Substitutions in a minibinder against YedF

The target is the bacterial sulfurtransferase-like selenium metabolism protein YedF.

Target sequence: MSLESTIMDSGTILVFTRNGLGEGPAELQQKLAVKFLQLNLEAGTLPAKILFYTDGVKLACDGSPVIDQLRAMSARGVELILCSTCLDYYALREQVQVGIVGGMPDIIEALAHAQKVISL

Starting binder sequence: QSMNLTPEEREVERLRAERKALYRKIKRNAEERGVPMDEISDEDMAAEAAFARRQRAFNKRARAAELRRMLGLQ

Predicted complex (target, then binder):
Amino acid sequence: MSLESTIMDSGTILVFTRNGLGEGPAELQQKLAVKFLQLNLEAGTLPAKILFYTDGVKLACDGSPVIDQLRAMSARGVELILCSTCLDYYALREQVQVGIVGGMPDIIEALAHAQKVISL
Amino acid sequence: QSMNLTPEEREVERLRAERKALYRKIKRNAEERGVPMDEISDEDMAAEAAFARRQRAFNKRARAAELRRMLGLQ
Repeated sequence: MSLESTIMDSGTILVFTRNGLGEGPAELQQKLAVKFLQLNLEAGTLPAKILFYTDGVKLACDGSPVIDQLRAMSARGVELILCSTCLDYYALREQVQVGIVGGMPDIIEALAHAQKVISL
Repeated sequence: QSMNLTPEEREVERLRAERKALYRKIKRNAEERGVPMDEISDEDMAAEAAFARRQRAFNKRARAAELRRMLGLQ
């Protein structure tokens, strides 16, 4: 494992499309998202970006169980991009706790230039 | 456990405060115009873009600091 592959994997993007990890009961999805993010913080296996799409935007907003983990990732240089259309649909813009609001062009550009996309 | 923030963590908190202030202002402006939040003004859209640029600039610096820490240059 190279340091560049572990720390500076500038081609890897994570995508959250759900309010948690995977499909199943909401409590389990959220517990798994906490575990996933915490273990990657501890291991230093950080993506270049995390994109939040549809229900996934809720993870970066008030009440999410992963705000501390996302904040710590941001402090370590991970770019967090939330879908503007999704935030507006759910009326969540003012509840955003971390990250930036990005339009569909920003999301398309991130996905198009990614070397690896991991959809959660 | 020590609660001292690193410079990067302090900047994340500062950016969080800026974000809160930005979106409270955007909401207030939309309410005064009687429109939903998704009809924000050109001025408010520009402010949102400016915040995004500051956040991205910070992310780039933090990534460089992260690399420095991992290579033992901390």

All structures and outcomes here are computed predictions, and none comes from an experiment.

The first candidate, carrying p.Arg63Gln and p.Met70Gln, is predicted to bind far less tightly than the starting design, which remains the current lead. Both positions lie in the binder's second helix, where Arg63 rests against target Gly77 and Met70 against target Ile7. The candidate cannot be placed reliably on the target, so the glutamines' contacts are unknown, and neither substitution can be blamed alone.

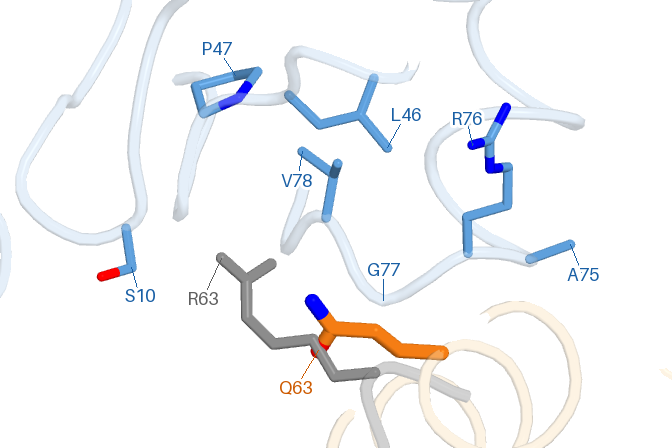
Binder p.Arg63Gln near target Arg76, Gly77 and Val78, with the old side chain gray, the new one orange and target residues blue. Throughout, dashed lines are the polar contacts of just the one model drawn; the text follows the consensus of the predictions, so the two can differ.

The predicted effect of p.Gln55Leu with p.Arg63Pro on binding is strongly detrimental. In the lead, these second-helix residues touch target Ile100 and Gly77, respectively, but the candidate has no dependable binding position. Proline lacks the backbone NH that a helix needs and may distort this one, although the leucine could also contribute.

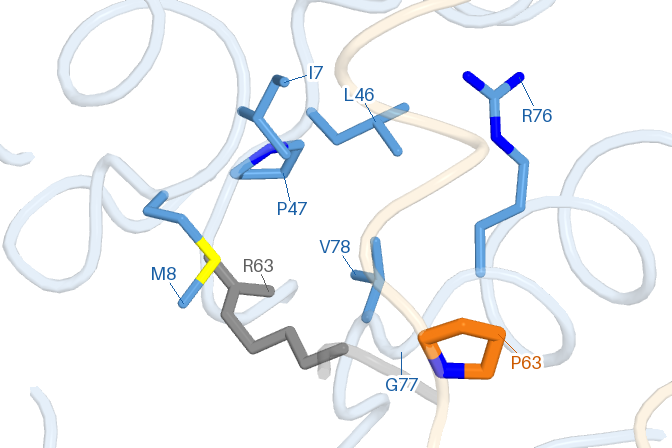
Binder p.Arg63Pro, laid onto the earlier design's pose, near target Arg76, Gly77 and Val78.

The form with p.Asp38Ala and p.Ile40Met is expected to grip the target much more tightly, and it becomes the current lead. Both positions are in the loop between the binder's helices. Ala38 keeps the contact with target Asp88 but no longer sets one acid against another. Met40 packs against target Arg93, which Ile40 only grazed. Relief of repulsion and better packing are both plausible, and their shares cannot be separated.

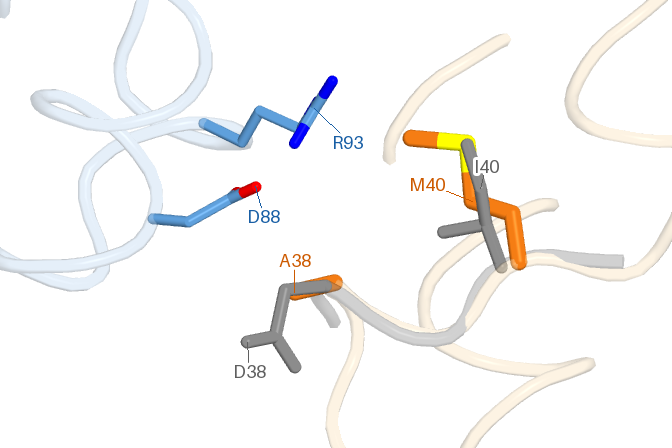
Binder p.Asp38Ala and p.Ile40Met with target Asp88 and Arg93.

The sequence containing p.Glu48Phe is modelled as binding far more loosely than the new lead. Binder Glu48, in the second helix, forms a salt bridge with target Arg93 and touches target Val101. With phenylalanine there, no convincing complex emerges. Because this is a single substitution, the position clearly matters, probably because the charge pair is needed or the ring does not fit.

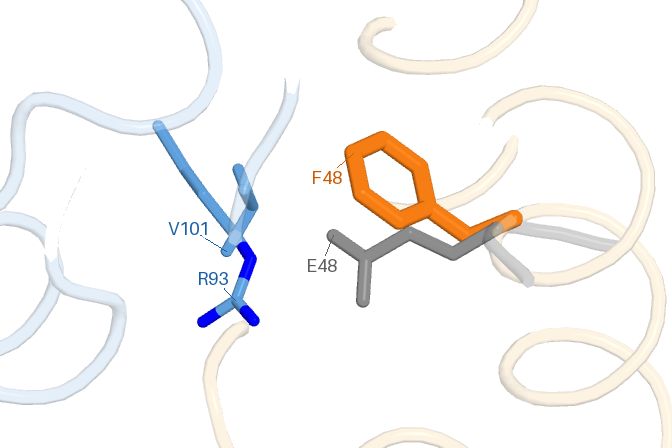
Binder p.Glu48Phe, superimposed on the earlier design's pose, with target Arg93 and Val101.

The candidate with p.Ala52Leu and p.Phe58Val is predicted to bind much less tightly than the current lead. Along the binder's second helix, Ala52 sits against target Ile100 and Phe58 against target Ala75. The candidate's placement is too uncertain to give new contacts. Leucine might crowd the first site, while valine, shorter than phenylalanine and a poorer helix former, might leave the second uncovered.

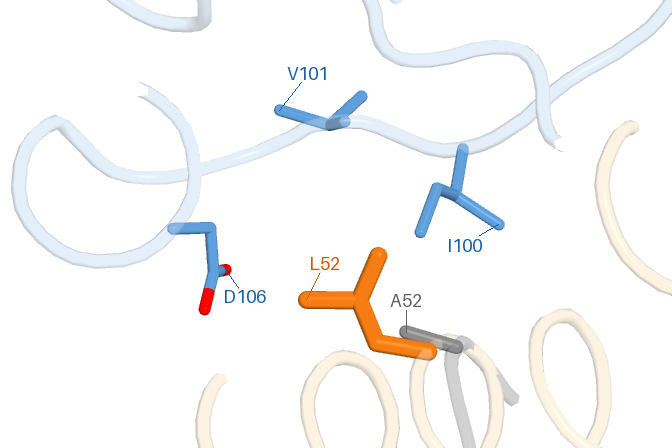
Binder p.Ala52Leu, laid onto the earlier design's pose, with target Ile100, Val101 and Asp106.

The computed effect of p.Tyr23Phe with p.Met37Lys is a large loss of binding. In the lead, Tyr23 of the first helix and Met37 of the loop both lie against target Arg93 and Glu94. Phe23 keeps target Arg93 but trades Glu94 for Val96, and Lys37 finds no lasting partner, perhaps repelled by that arginine. Farther away, binder Gln55 and Asn59 lose hydrogen bonds to target Ser74 and the Val78 backbone, respectively.

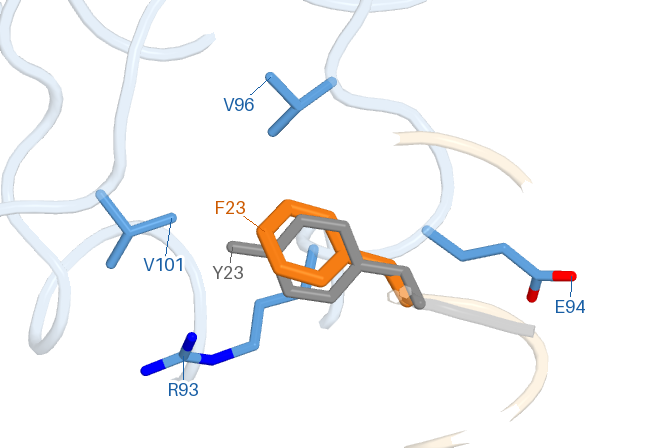
Binder p.Tyr23Phe with target Arg93, Glu94, Val96 and Val101.

The p.Lys27Arg form is expected to grip about as tightly as the current lead, which keeps its lysine. At this first-helix position, either basic side chain lies against target Glu94 and forms a salt bridge with it, which probably explains the tolerance. Hydrogen bonds from binder Gln55 and Asn59 to target Ser74 disappear at no evident cost.

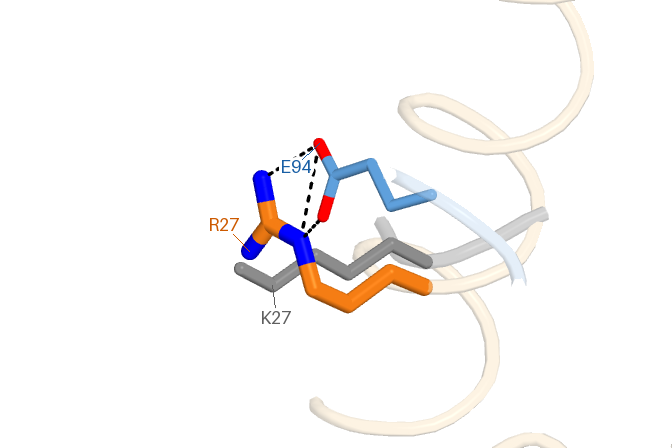
Binder p.Lys27Arg with target Glu94.

The sequence containing p.Ala38Arg and p.Arg63Glu is predicted to bind far more loosely. In the lead, loop residue Ala38 touches target Asp88, and Arg63 touches target Gly77. An arginine facing an aspartate looks attractive on paper, but the candidate yields no trustworthy complex in which to check the pairing. Added bulk in the loop, the charge reversal in the second helix, or both could be responsible.

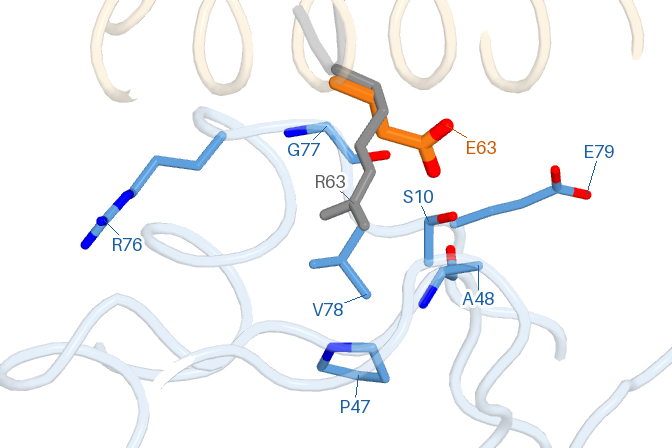
Binder p.Arg63Glu, superimposed on the earlier design's pose, near target Arg76, Gly77 and Glu79.

The candidate with p.Gln55Tyr and p.Arg63Phe is modelled as binding much less tightly than the current lead. Binder Tyr55 keeps the glutamine's contacts with target Ser74 and Ile100 and adds packing and a backbone hydrogen bond at target Gly99. Binder Phe63 reaches target Arg76 as well as Gly77, and binder Tyr23 picks up target Val101. However, binder Glu8 and Phe58 leave target Ala75, and binder Arg56 loses its salt bridge to target Asp106. The rings may gain local contacts at the expense of the overall fit.

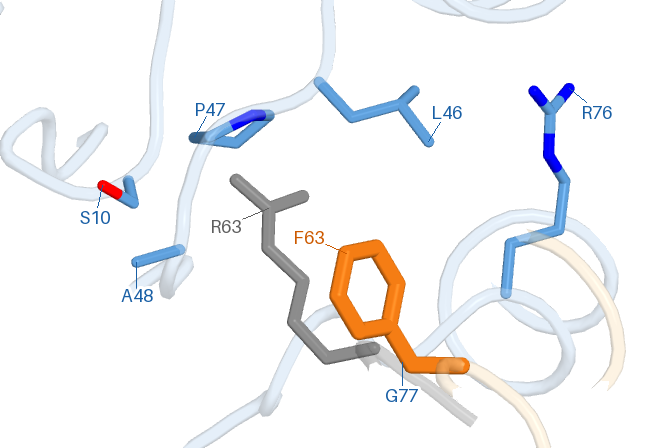
Binder p.Arg63Phe near target Ser10, Arg76 and Gly77.

The predicted effect of p.Arg16Gln with p.Glu66Val on binding is favorable, and both are carried into a new lead. Binder Arg16, in the first helix, presses close to target Arg71, positive against positive. Glutamine removes that charge while preserving the hydrogen bond to target Gln97. In the second helix, Val66 still touches target Arg76 but gives up the glutamate's salt bridge to it and its contact with target Leu46. Relief of repulsion is the more obvious explanation, though this pair alone cannot establish it.

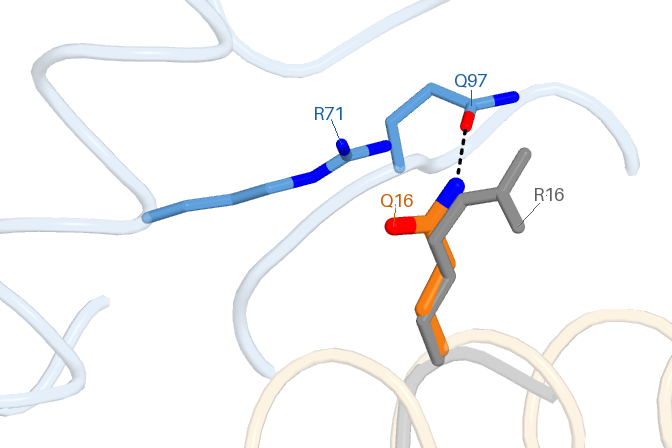
Binder p.Arg16Gln with target Arg71 and Gln97.

The form with p.Gln55Asp and p.Phe58Leu is expected to grip far less tightly than this lead. Binder Gln55 and Phe58 rest on target Ile100 and Ala75, and no reliable arrangement is found once they are replaced. Aspartate would bring a charge near a nonpolar side chain, and leucine offers less surface than the ring. Either could weaken the middle of the second helix's contact face.

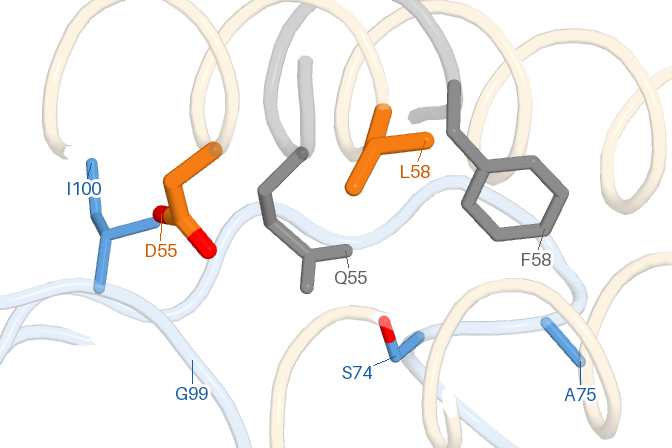
Binder p.Gln55Asp and p.Phe58Leu, laid onto the earlier design's pose, with target Ser74, Ala75, Gly99 and Ile100.

The sequence containing p.Ala62Asn is computed to bind much more loosely. Binder Ala62, in the second helix, only brushes target Ser74, Ala75, Arg76 and Gly77, yet with asparagine the binder has no well-defined position on the target. The helix probably passes too close here to admit a larger, polar side chain. Light contact does not necessarily mean spare room.

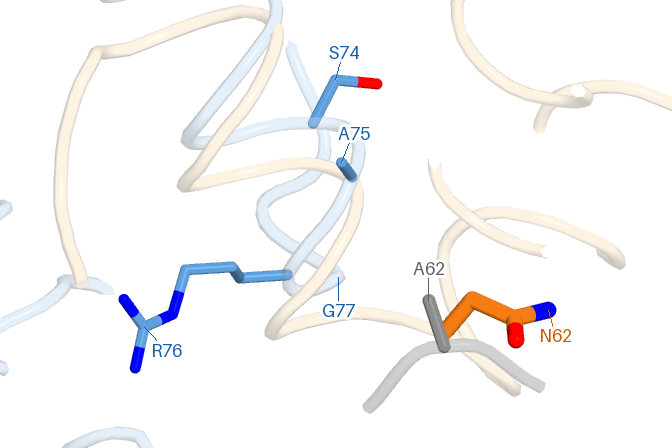
Binder p.Ala62Asn, superimposed on the earlier design's pose, with target Ser74 through Gly77.

The candidate with p.Met37His and p.Leu71Tyr is predicted to bind less tightly than the current lead. In the binder's loop, His37 exchanges the methionine's packing on target Arg93 for a hydrogen bond to target Glu94. At the end of the second helix, where Leu71 had no consistent partner, Tyr71 touches target Leu3 and Glu4 and hydrogen bonds to the latter's backbone. Meanwhile, binder Val12 leaves target Ser74, and binder Gln16 loses its bond to target Gln97. The new peripheral contacts apparently do not repay the losses.

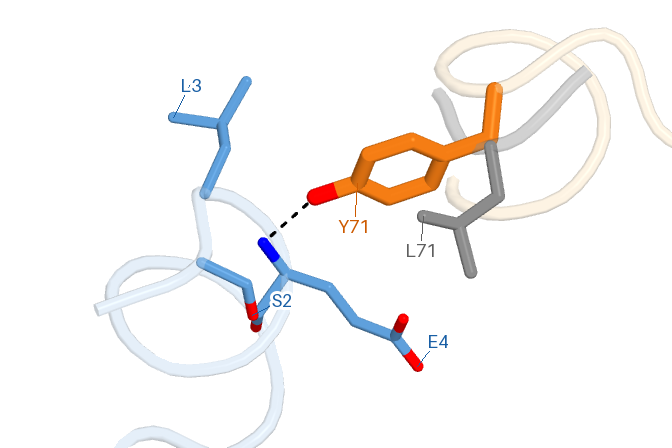
Binder p.Leu71Tyr with target Ser2, Leu3 and Glu4.

The modelled effect of p.Arg19Trp on binding is about neutral, so the lead stands. Binder Arg19, in the first helix, touches target Val96 and Val98 and hydrogen bonds to the target backbone at Gln97 and Gly99. Tryptophan instead lies against target Arg93, Val96 and Val101. Among other adjustments, binder Gln16 shifts its hydrogen bond to the target Val96 backbone and binder Gln55 gains one at target Gly99, while binder Lys27 and Ala38 lose packing. Gains and losses seem to cancel.

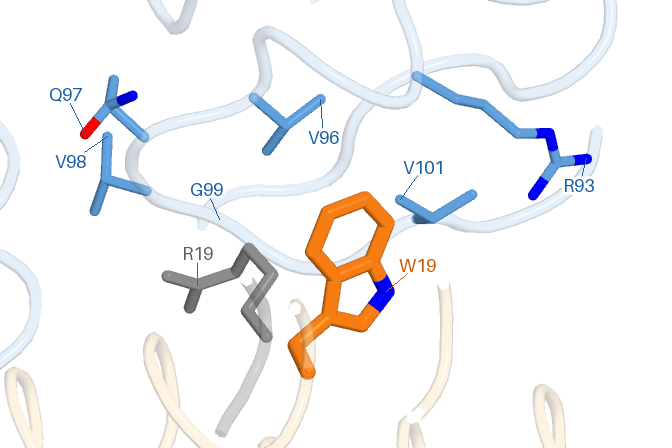
Binder p.Arg19Trp with target Arg93, Val96 through Gly99, and Val101.

The p.Ala52Asn form is expected to grip the target more tightly, and it becomes the current lead. Binder Asn52 retains the alanine's contact with target Ile100 and adds a hydrogen bond to the backbone of target Val101. Packing against that valine passes from binder Glu48 to Tyr23. The gain belongs to this one substitution and plausibly comes from the new bond, which the leucine side chain tried here earlier could not make.

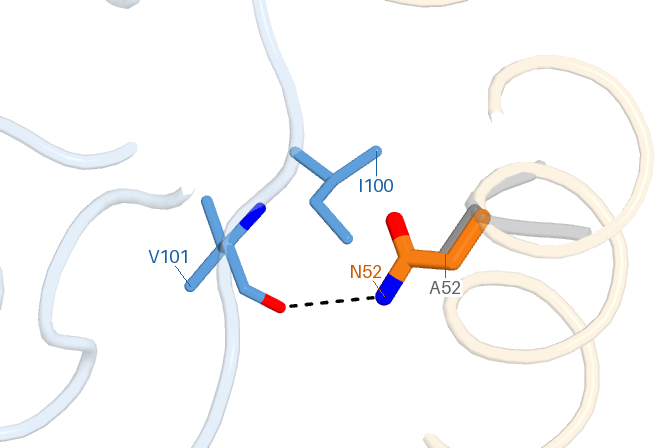
Binder p.Ala52Asn with target Ile100 and Val101.

The sequence containing p.Asn59His and p.Met70Gln has essentially unchanged predicted affinity and is not kept. In the binder's second helix, position 59 moves from target Gly77 to Glu79, and Gln70 holds target Ile7 but lets go of Thr6. Binder Arg19 loses its bond to the target Gln97 backbone, and binder Lys27 its packing on target Glu94. Tolerance of Gln70 here points to p.Arg63Gln as the likelier problem in the first candidate, although the backgrounds differ.

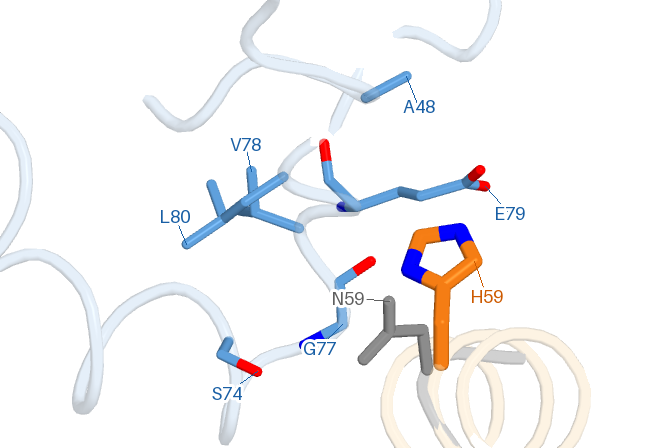
Binder p.Asn59His near target Gly77, Val78 and Glu79.

The candidate with p.Glu8Gln and p.Glu9Leu is predicted to bind about as tightly as the current lead, which stays. Early in the binder's first helix, Gln8 touches target Ala75 as the glutamate did, and Leu9 settles against the same alanine, which Glu9 scarcely reached. Binder Leu5 also meets target Arg76. The contacts do not explain why the extra packing brings no benefit.

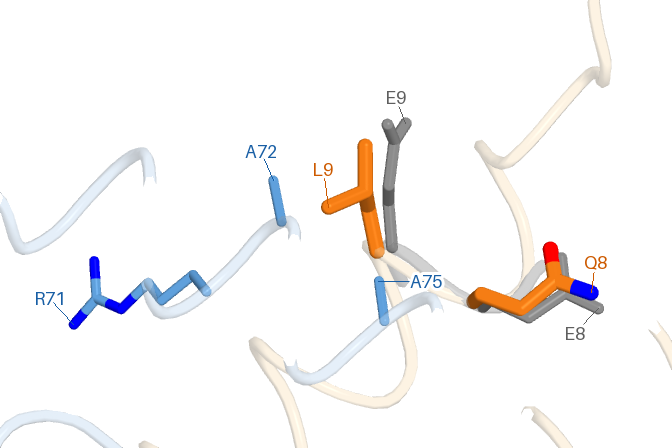
Binder p.Glu8Gln and p.Glu9Leu with target Arg71, Ala72 and Ala75.

The computed effect of p.Asn52Thr with p.Gln55Tyr on binding is roughly neutral, and neither is adopted. Both binder positions still touch target Ile100. Thr52 lacks the bond to target Val101, while Tyr55 bonds to target Ser74 and the Gly99 backbone. Elsewhere, binder Met40 regains target Arg93, binder Gln16 switches its bond from target Gln97 to Val96, and binder Arg19 loses contacts with target Gln97 and Val98. These changes may offset one another. Since Tyr55 can be accommodated, Phe63 becomes the stronger suspect in their earlier pairing.

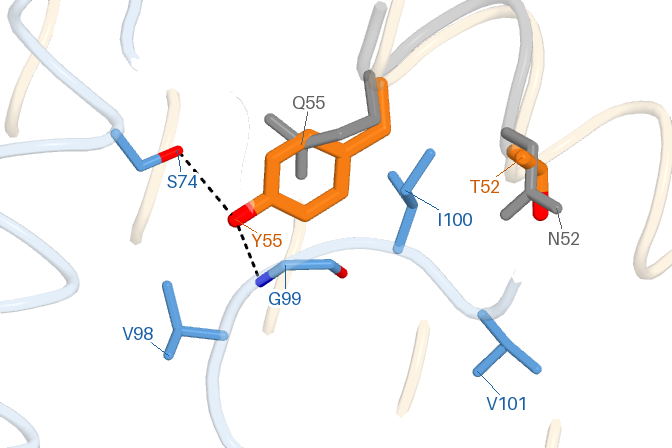
Binder p.Asn52Thr and p.Gln55Tyr with target Ser74, Gly99, Ile100 and Val101.

The p.Val66Glu form is expected to grip about as tightly as the current lead, which keeps its valine. Restoring the binder's glutamate preserves packing on target Arg76 and recovers the salt bridge, while binder Asn59 loses contact with target Gly77. The bridge may be worth little once the cost of shedding water is paid. This reversal suggests that p.Arg16Gln supplied the gain when positions 16 and 66 changed together.

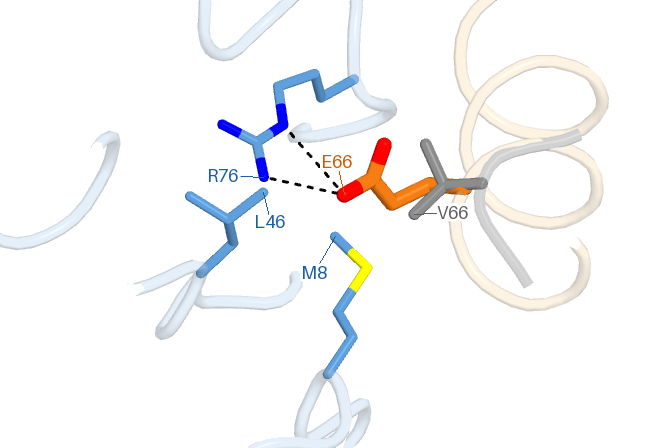
Binder p.Val66Glu with target Met8, Leu46 and Arg76.

The best design overall carries p.Arg16Gln, p.Asp38Ala, p.Ile40Met, p.Ala52Asn and p.Glu66Val. It is predicted to bind far more tightly than the starting design, with a confidently modelled interface.

Final binder sequence: QSMNLTPEEREVERLQAERKALYRKIKRNAEERGVPMAEMSDEDMAAEAAFNRRQRAFNKRARAAVLRRMLGLQ

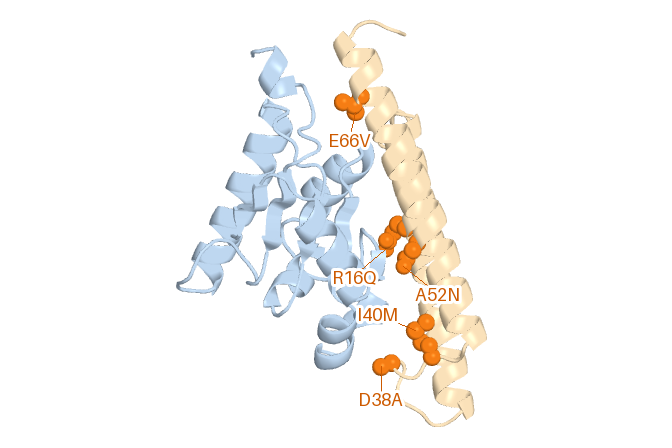
The whole final complex, with the target pale blue, the binder pale orange and side chains that differ from the start as orange spheres.

The predictions favor a binder that covers the target from Arg71 to Glu79 and from Arg93 to Val101, and that avoids like charges opposite target Arg71 and Asp88. In the binder, that means a neutral hydrogen-bonding residue at 16 and a small uncharged one at 38, the latter tested only together with Met40. Around target Arg93 and Glu94, they favor binder Glu48, either lysine or arginine at 27, and keeping the Tyr23 and Met37 pair. Beside target Ile100, binder position 52 benefits from a compact polar side chain that reaches the Val101 backbone. Binder Val12, against target Ser74 and Ala75, and binder Arg56, paired with target Glu79 and Asp106, also sit in the interface but were never varied.

Where the second helix crosses target Ala75 to Gly77, the predictions favor leaving binder Ala62 small and retaining Phe58 and Arg63. Every candidate that replaces either of those last two fares much worse, though always with a second substitution. Binder positions 8, 9, 19, 59, 66 and 70 accept the alternatives tried in at least one setting. The changes to avoid are a ring at 48, added bulk at 62 and probably proline within the helix, along with new local contacts that come at the price of the existing fit.